Researcher: The target is a carboxymuconolactone decarboxylase family protein from Pseudomonadota: MDYAKISKDTIGHLYAGYRSLHDPPLAAELKALIKLSVSQINGCDYCCNLHRNEALKLEVSKDKIESLPEFTISSLFSDAEKEALKWAESLTNLDGNKKVQRTELSKHFSEREIVDITICISLMHTFNRLAISMRDE

The starting antibody Fv, numbered sequentially along each chain, is: VH: QVQLQQPGAELVKPGASVRLSCKASGYTYTNSYIYWVRQRPGQGLQSIGGIHPGRGETNFNERFKTKATLTVDKSSSIAYLQLNSLTSEDSAVYYCTRTVKIYNQYILYYWGQGTLVTVSA VL: DIQMTQTTSSLSASLGDRVTISCRASQDIGKHLNWYQQKPDGTVKLLIYYASNLRSGVSSRFSGSGSGTDYSLTIKNLEQEDIATYFCQQSKDLPLTFGGGTKLEIK

Here is the predicted structure of the unmutated complex.
Amino acid sequence: MDYAKISKDTIGHLYAGYRSLHDPPLAAELKALIKLSVSQINGCDYCCNLHRNEALKLEVSKDKIESLPEFTISSLFSDAEKEALKWAESLTNLDGNKKVQRTELSKHFSEREIVDITICISLMHTFNRLAISMRDE
Amino acid sequence: QVQLQQPGAELVKPGASVRLSCKASGYTYTNSYIYWVRQRPGQGLQSIGGIHPGRGETNFNERFKTKATLTVDKSSSIAYLQLNSLTSEDSAVYYCTRTVKIYNQYILYYWGQGTLVTVSA
Amino acid sequence: DIQMTQTTSSLSASLGDRVTISCRASQDIGKHLNWYQQKPDGTVKLLIYYASNLRSGVSSRFSGSGSGTDYSLTIKNLEQEDIATYFCQQSKDLPLTFGGGTKLEIK
């Protein structure tokens, strides 16, 4: 199904929302890593390929991209990146302690950045679901 | 890189029970399943079951439902496998693993070194 | 239960060779196929997940392929450290099940 043509106006608004997540304040490299992480967890092959290439174009090292499943123990990720990626995992898996995690996020990110990270995660779920359920192979 | 610490060996008598431990080394939290895998001498790998440390949810290979009990001590970050009514057929290496969720599946990403259980009279 | 079959239980090869280990599932597992290496001392590590994704830190001499029911692991430029038993494992359905293993030896 070509959902981008079938629901052109609605899809257009979603893309516009996505484009409004600017650097600054949301770092482009972090945005790419969040999108890739969420796509990997949800199992969207198309989205994983797209956002892996996005990260490579932003000059994120191949080693860092390959280490993303193990980010919690990898020295290639900053503490800020680790907290953002933990947030993405918790929202994706519907687990974790959101109150504690928001406190940890506030040590690294402004309120605007935390909201933008959360929107990025939510939009990636939307596009993962569209791609997984409706893309023709 | 050692992420999961297991005792090297346990010697037990037939009919007894044993409780095998698995402690996460060097970090304080995982919010993903801990799985246990058995390997009898000269045999392949066989899954026993898993436990989610945060939710307490378990799943078992049907073969082990009455043989095995899975628990977690959250305060110490230790997972336990208890094996009951031991026989010589239970002599094996028992691995603990911690998973990472990728492609909507739990991948056995981190492995302990295994505990050799010997059941001998 | 999904049965995983590795028809070759033992494989002998020379240093520098390219070897391929096959794995078949009893039903379509949608690339939910992982490969593990067990060294002679019993240590086990993940090599490849989701049929073809190389775990960080694993040599690029290893590669995985396949879909549906048929999967393979390829090791090129075989080295002494590759002496091990290789297991495939499906994560499509519970219980998680492993192939019988393929023991790789250097002649």

Where does it sit?

Modeller: VH CDR-H3 lies against target Gln40, Ile41 and Gly43 and reaches Pro69, Glu70 and Ile73. VL CDR-L2 meets target Asp45, Glu66, Ser67 and Glu70. All structures and binding effects here are computed, not measured.

Researcher: VL Tyr49, in the framework, grazes target Pro69. How does Y49N alter the interaction?

Modeller: The predicted interaction is greatly diminished, with no reliable binding geometry. So faint a contact hardly explains that; the ring may support neighbouring loops.

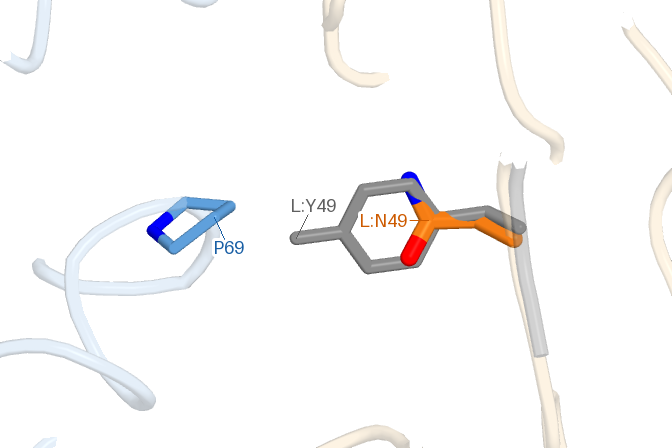
VL Y49N near target Pro69, with the old side chain gray, the new one orange and target residues blue. Here and below, any dashes link polar atoms that lie close in one sampled model; the text counts only contacts that most of the models share.

Researcher: VH Lys101, in CDR-H3, rests on target Ile41 and hydrogen-bonds to Asn93. Would you expect K101I to destabilise the complex?

Modeller: Yes, it is predicted to be less stable. Isoleucine touches both target residues, but its side chain cannot hydrogen-bond, which probably explains the loss.

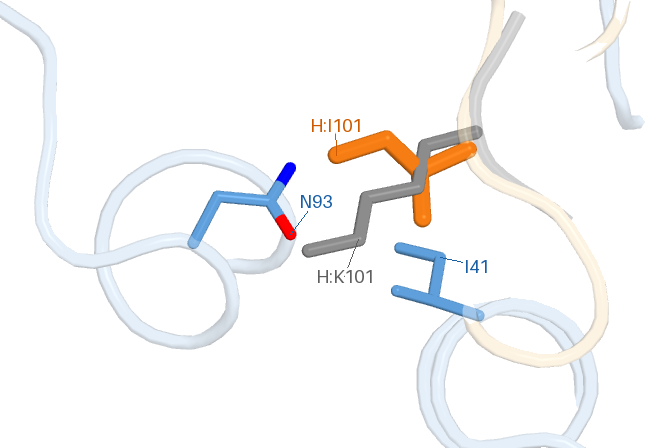
VH K101I with target Ile41 and Asn93.

Researcher: VH Tyr103, in CDR-H3, lies against target Gly43 and forms a main-chain hydrogen bond with Gln40. Does Y103R weaken or strengthen the association?

Modeller: It weakens it sharply in the prediction, leaving no dependable pose. A flat ring can settle close to glycine, and flexible, charged arginine is presumably a poor substitute.

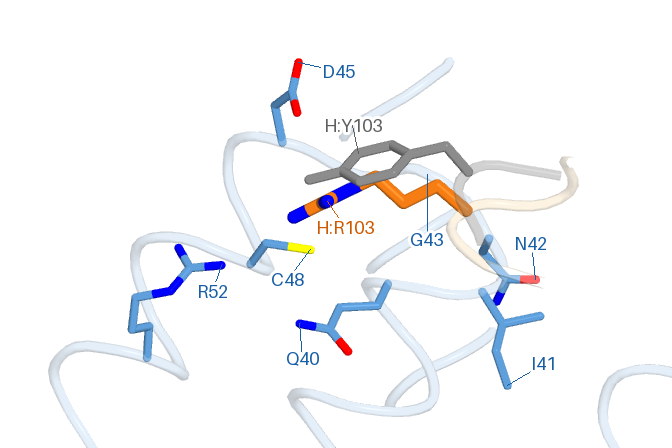
VH Y103R laid onto the parent's pose, near target Gln40, Gly43 and Cys48.

Researcher: VH Val100, in CDR-H3, contacts target Pro69. Which way does affinity move with V100I?

Modeller: Upward, as modelled, so this candidate becomes the parent. Ile100 leans on target Glu70 instead, and VH Tyr109 loses its contact with Pro69. The extra carbon may fill the space better while keeping a branched, nonpolar shape.

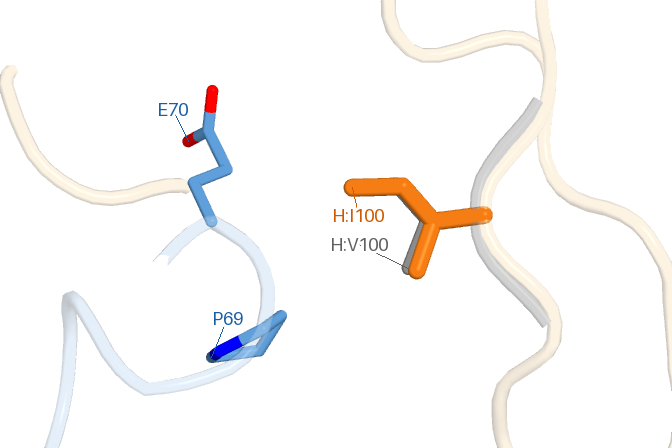
VH V100I with target Pro69 and Glu70.

Researcher: Does replacing that VH Ile100, now against target Glu70, with glutamine, I100Q, improve binding?

Modeller: No, predicted binding is far worse, and no convincing pose emerges. Although the neighbour is acidic, this position seems to need hydrophobic packing that a polar amide cannot supply.

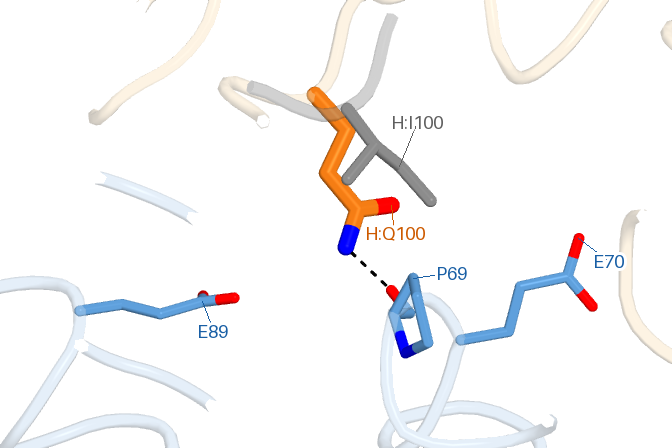
VH I100Q near target Pro69, Glu70 and Glu89.

Researcher: VH Tyr27, in CDR-H1, has no consistent target contact. Is the Y27K candidate a weaker or stronger partner?

Modeller: Weaker, the prediction suggests. Lys27 brushes target Lys86, while VH Ile100 and Tyr110 lose their hold on Glu70. Like charges meeting, or a reshaped loop, might shift the binder.

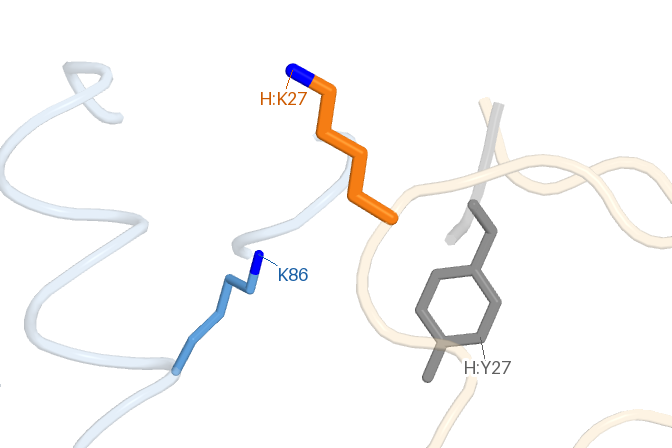
VH Y27K near target Lys86, with the parent laid onto the new pose.

Researcher: VL Tyr50, in CDR-L2, presses against target Asp45 and hydrogen-bonds to it. What does Y50R do to the interaction?

Modeller: It diminishes the modelled interaction. Arg50 forms a salt bridge with Asp45, but the packing there goes, as does that of VH Tyr29 on target Glu89. Charge pairing apparently cannot replace the ring's fit.

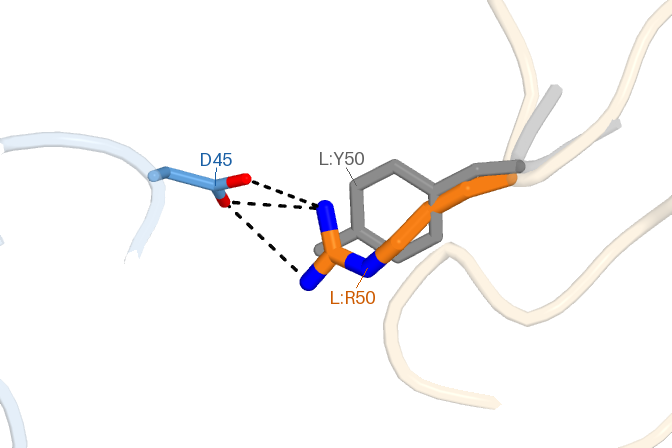
VL Y50R with target Asp45.

Researcher: VH Tyr29, in CDR-H1, touches target Thr72, Lys86 and Glu89, hydrogen-bonding to the last. Would Y29R destabilise the complex?

Modeller: No, predicted stability stays about the same, and the parent stands. Arg29 keeps Thr72, makes a salt bridge with Glu89 and hydrogen-bonds to the Pro69 backbone. Its Lys86 contact goes, and VH Lys101 stops packing on target Ile41, so gains and losses may cancel.

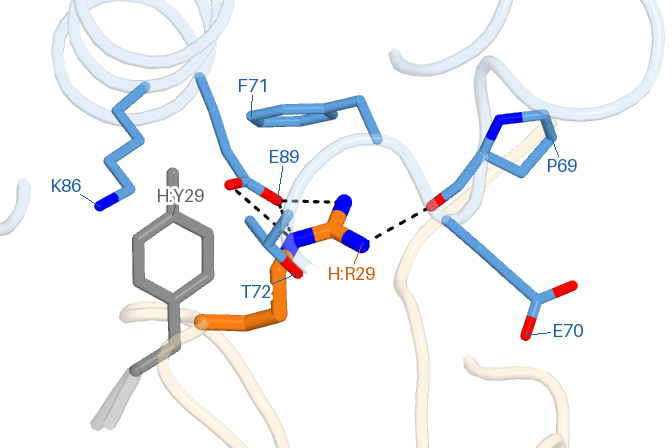
VH Y29R with target Pro69, Thr72, Lys86 and Glu89.

Researcher: VL Ser56, in CDR-L2, nestles against target Glu66 and Ser67, hydrogen-bonding to Ser67. Does S56T weaken or strengthen the association?

Modeller: It is predicted to weaken it. Thr56 trades those contacts for a hydrogen bond to the Glu66 backbone. The added methyl perhaps prevents the close approach that serine allows.

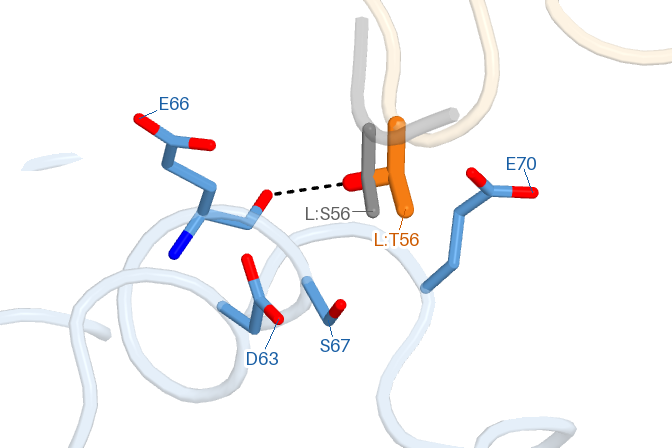
VL S56T with target Glu66 and Ser67.

Researcher: VH Ile102, in CDR-H3, sits against target Gln40 and Pro69. Where does I102L take affinity?

Modeller: Computed affinity rises, and the replacement joins V100I in the parent. Leu102 has the same partners, and VH Tyr29 no longer packs on target Glu89, so the contacts don't explain the gain. Branching farther from the backbone may simply fit better.

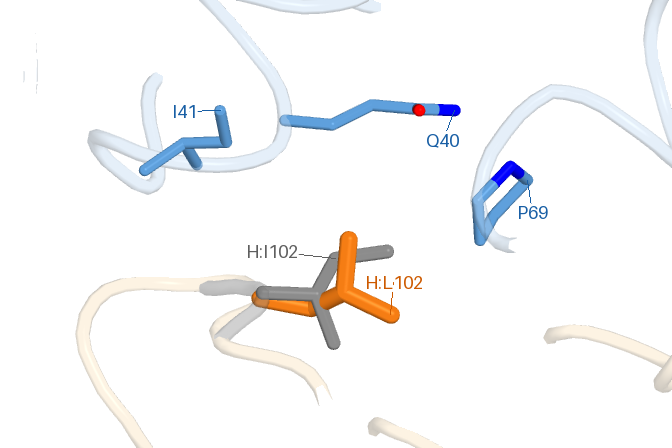
VH I102L with target Gln40, Ile41 and Pro69.

Researcher: With VH Leu102 resting on target Gln40 and Pro69, does L102A make binding better?

Modeller: No, it is expected to bind much worse, with no trustworthy pose. A lone methyl probably cannot span those two parts of the target as leucine and isoleucine do.

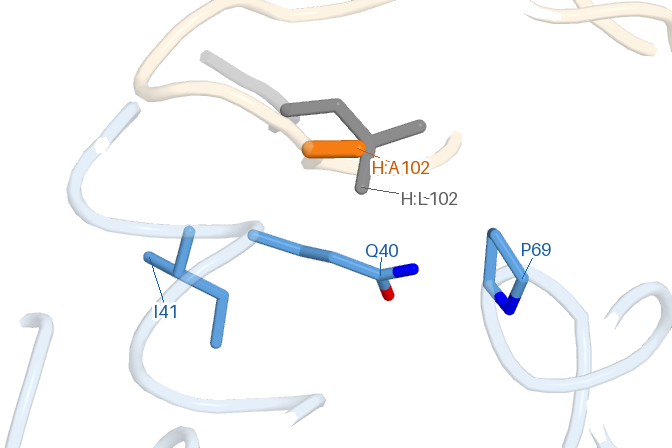
VH L102A near target Gln40, Ile41 and Pro69.

Researcher: VH Arg55, in CDR-H2, makes no lasting contact with the target. Does R55K give a weaker or stronger partner?

Modeller: Neither, by the prediction, so arginine stays. Lys55 only skims target Asn93 and Asp95. Keeping the charge at the interface's edge likely changes little.

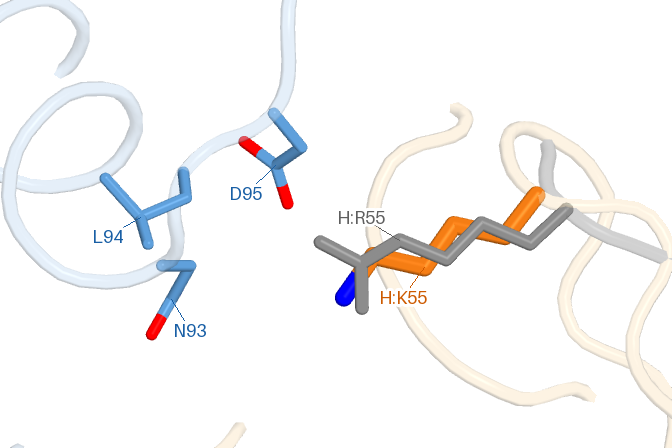
VH R55K near target Asn93, Leu94 and Asp95.

Researcher: VH Tyr109, in CDR-H3, lies against target Glu70. How does Y109F affect the interaction?

Modeller: The predicted interaction is enhanced, and the parent takes on this replacement. Phe109 keeps the Glu70 contact, though VH Tyr103 loses one with target Cys48. The hydroxyl had no hydrogen bond to the target, so removing it may spare the cost of stripping away its water.

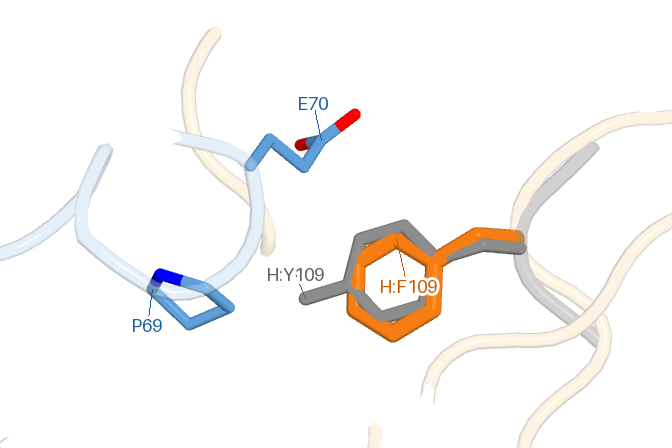
VH Y109F with target Pro69 and Glu70.

Researcher: VH Ile100 still leans on target Glu70. Would you expect I100A to destabilise the complex?

Modeller: Yes, modelled stability falls. Ala100 makes no persistent target contact. Taken with valine and glutamine, this suggests that the position needs both bulk and nonpolar character.

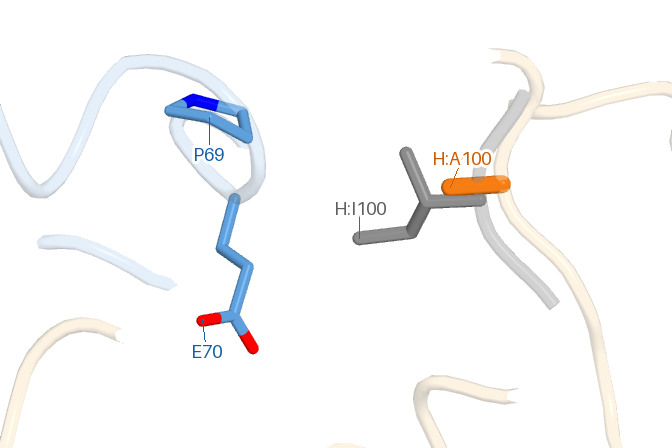
VH I100A near target Pro69 and Glu70.

Researcher: VH Asn104, in CDR-H3, forms a backbone-to-backbone hydrogen bond with target Ile41. Does N104D weaken or strengthen the association?

Modeller: It does neither appreciably in the prediction, and asparagine is retained. Asp104 makes the same bond, presumably because a similarly shaped side chain leaves the backbone undisturbed.

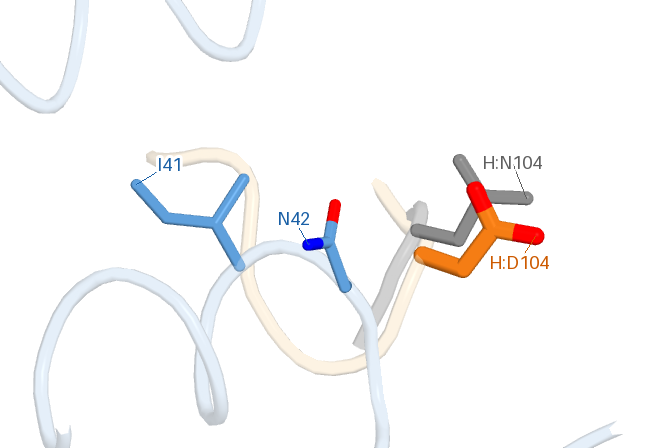
VH N104D with target Ile41 and Asn42.

Researcher: VH Leu108, in CDR-H3, has no regular target contact. Which way does affinity go with L108A?

Modeller: Predicted affinity stays roughly where it is, and the parent is unchanged. Alanine makes no steady contact either, so this side chain probably contributes little.

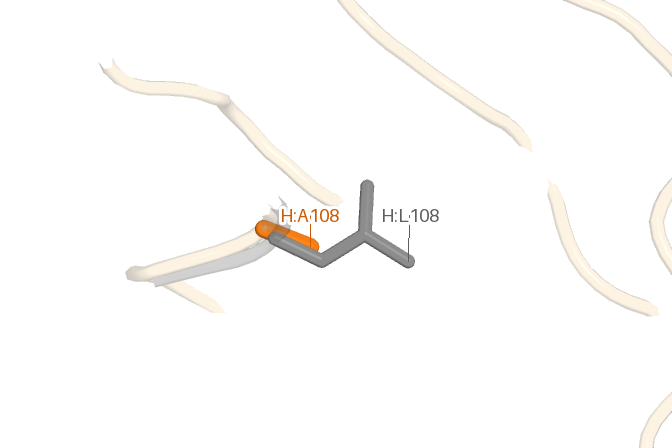
VH L108A, with no target residue close enough to be drawn.

Researcher: Which design comes out best overall?

Modeller: The one carrying VH V100I, I102L and Y109F. It is predicted to bind far better than the start, with a confidently modelled interface. Its sequence is: VH: QVQLQQPGAELVKPGASVRLSCKASGYTYTNSYIYWVRQRPGQGLQSIGGIHPGRGETNFNERFKTKATLTVDKSSSIAYLQLNSLTSEDSAVYYCTRTIKLYNQYILFYWGQGTLVTVSA VL: DIQMTQTTSSLSASLGDRVTISCRASQDIGKHLNWYQQKPDGTVKLLIYYASNLRSGVSSRFSGSGSGTDYSLTIKNLEQEDIATYFCQQSKDLPLTFGGGTKLEIK

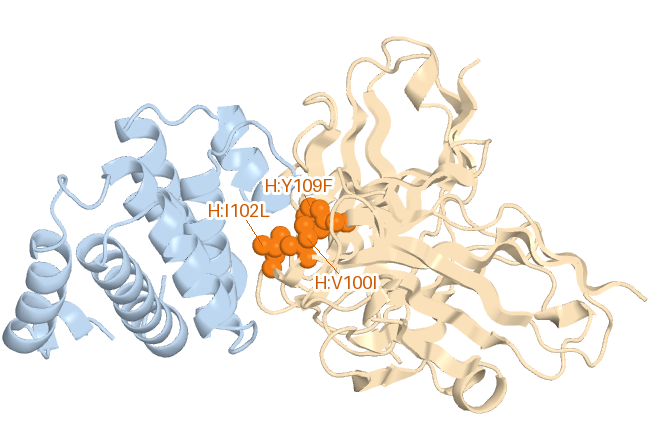
The final complex, with the target pale blue, the binder pale orange and side chains differing from the start as orange spheres.

Researcher: So what does this target want from a binder?

Modeller: The predictions favor close, nonpolar packing from CDR-H3: leucine at VH 102 across target Gln40 and Pro69, and isoleucine at VH 100 and phenylalanine at VH 109 against Glu70. VH Tyr103 covers target Gly43, while the backbones of VH 103 and 104 pair with Gln40 and Ile41.

Polar contacts surround this core. VH Tyr110 and VL Arg55 engage target Glu70, and VL Lys31 pairs with Asp45, though these go untested by replacement. The predictions prefer tyrosine at VL 50 for target Asp45, a small serine at VL 56 for Ser67, and lysine over isoleucine at VH 101.

They argue against shrinking VH 100 or 102, making VH 100 polar, or giving up the rings at VH 27, VH 103, VL 49 and VL 50 for the polar or charged residues tried. VH 29, 55, 104 and 108 tolerate their replacements without predicted gain. Even on this acidic surface, the predictions favor a snug fit over an added salt bridge.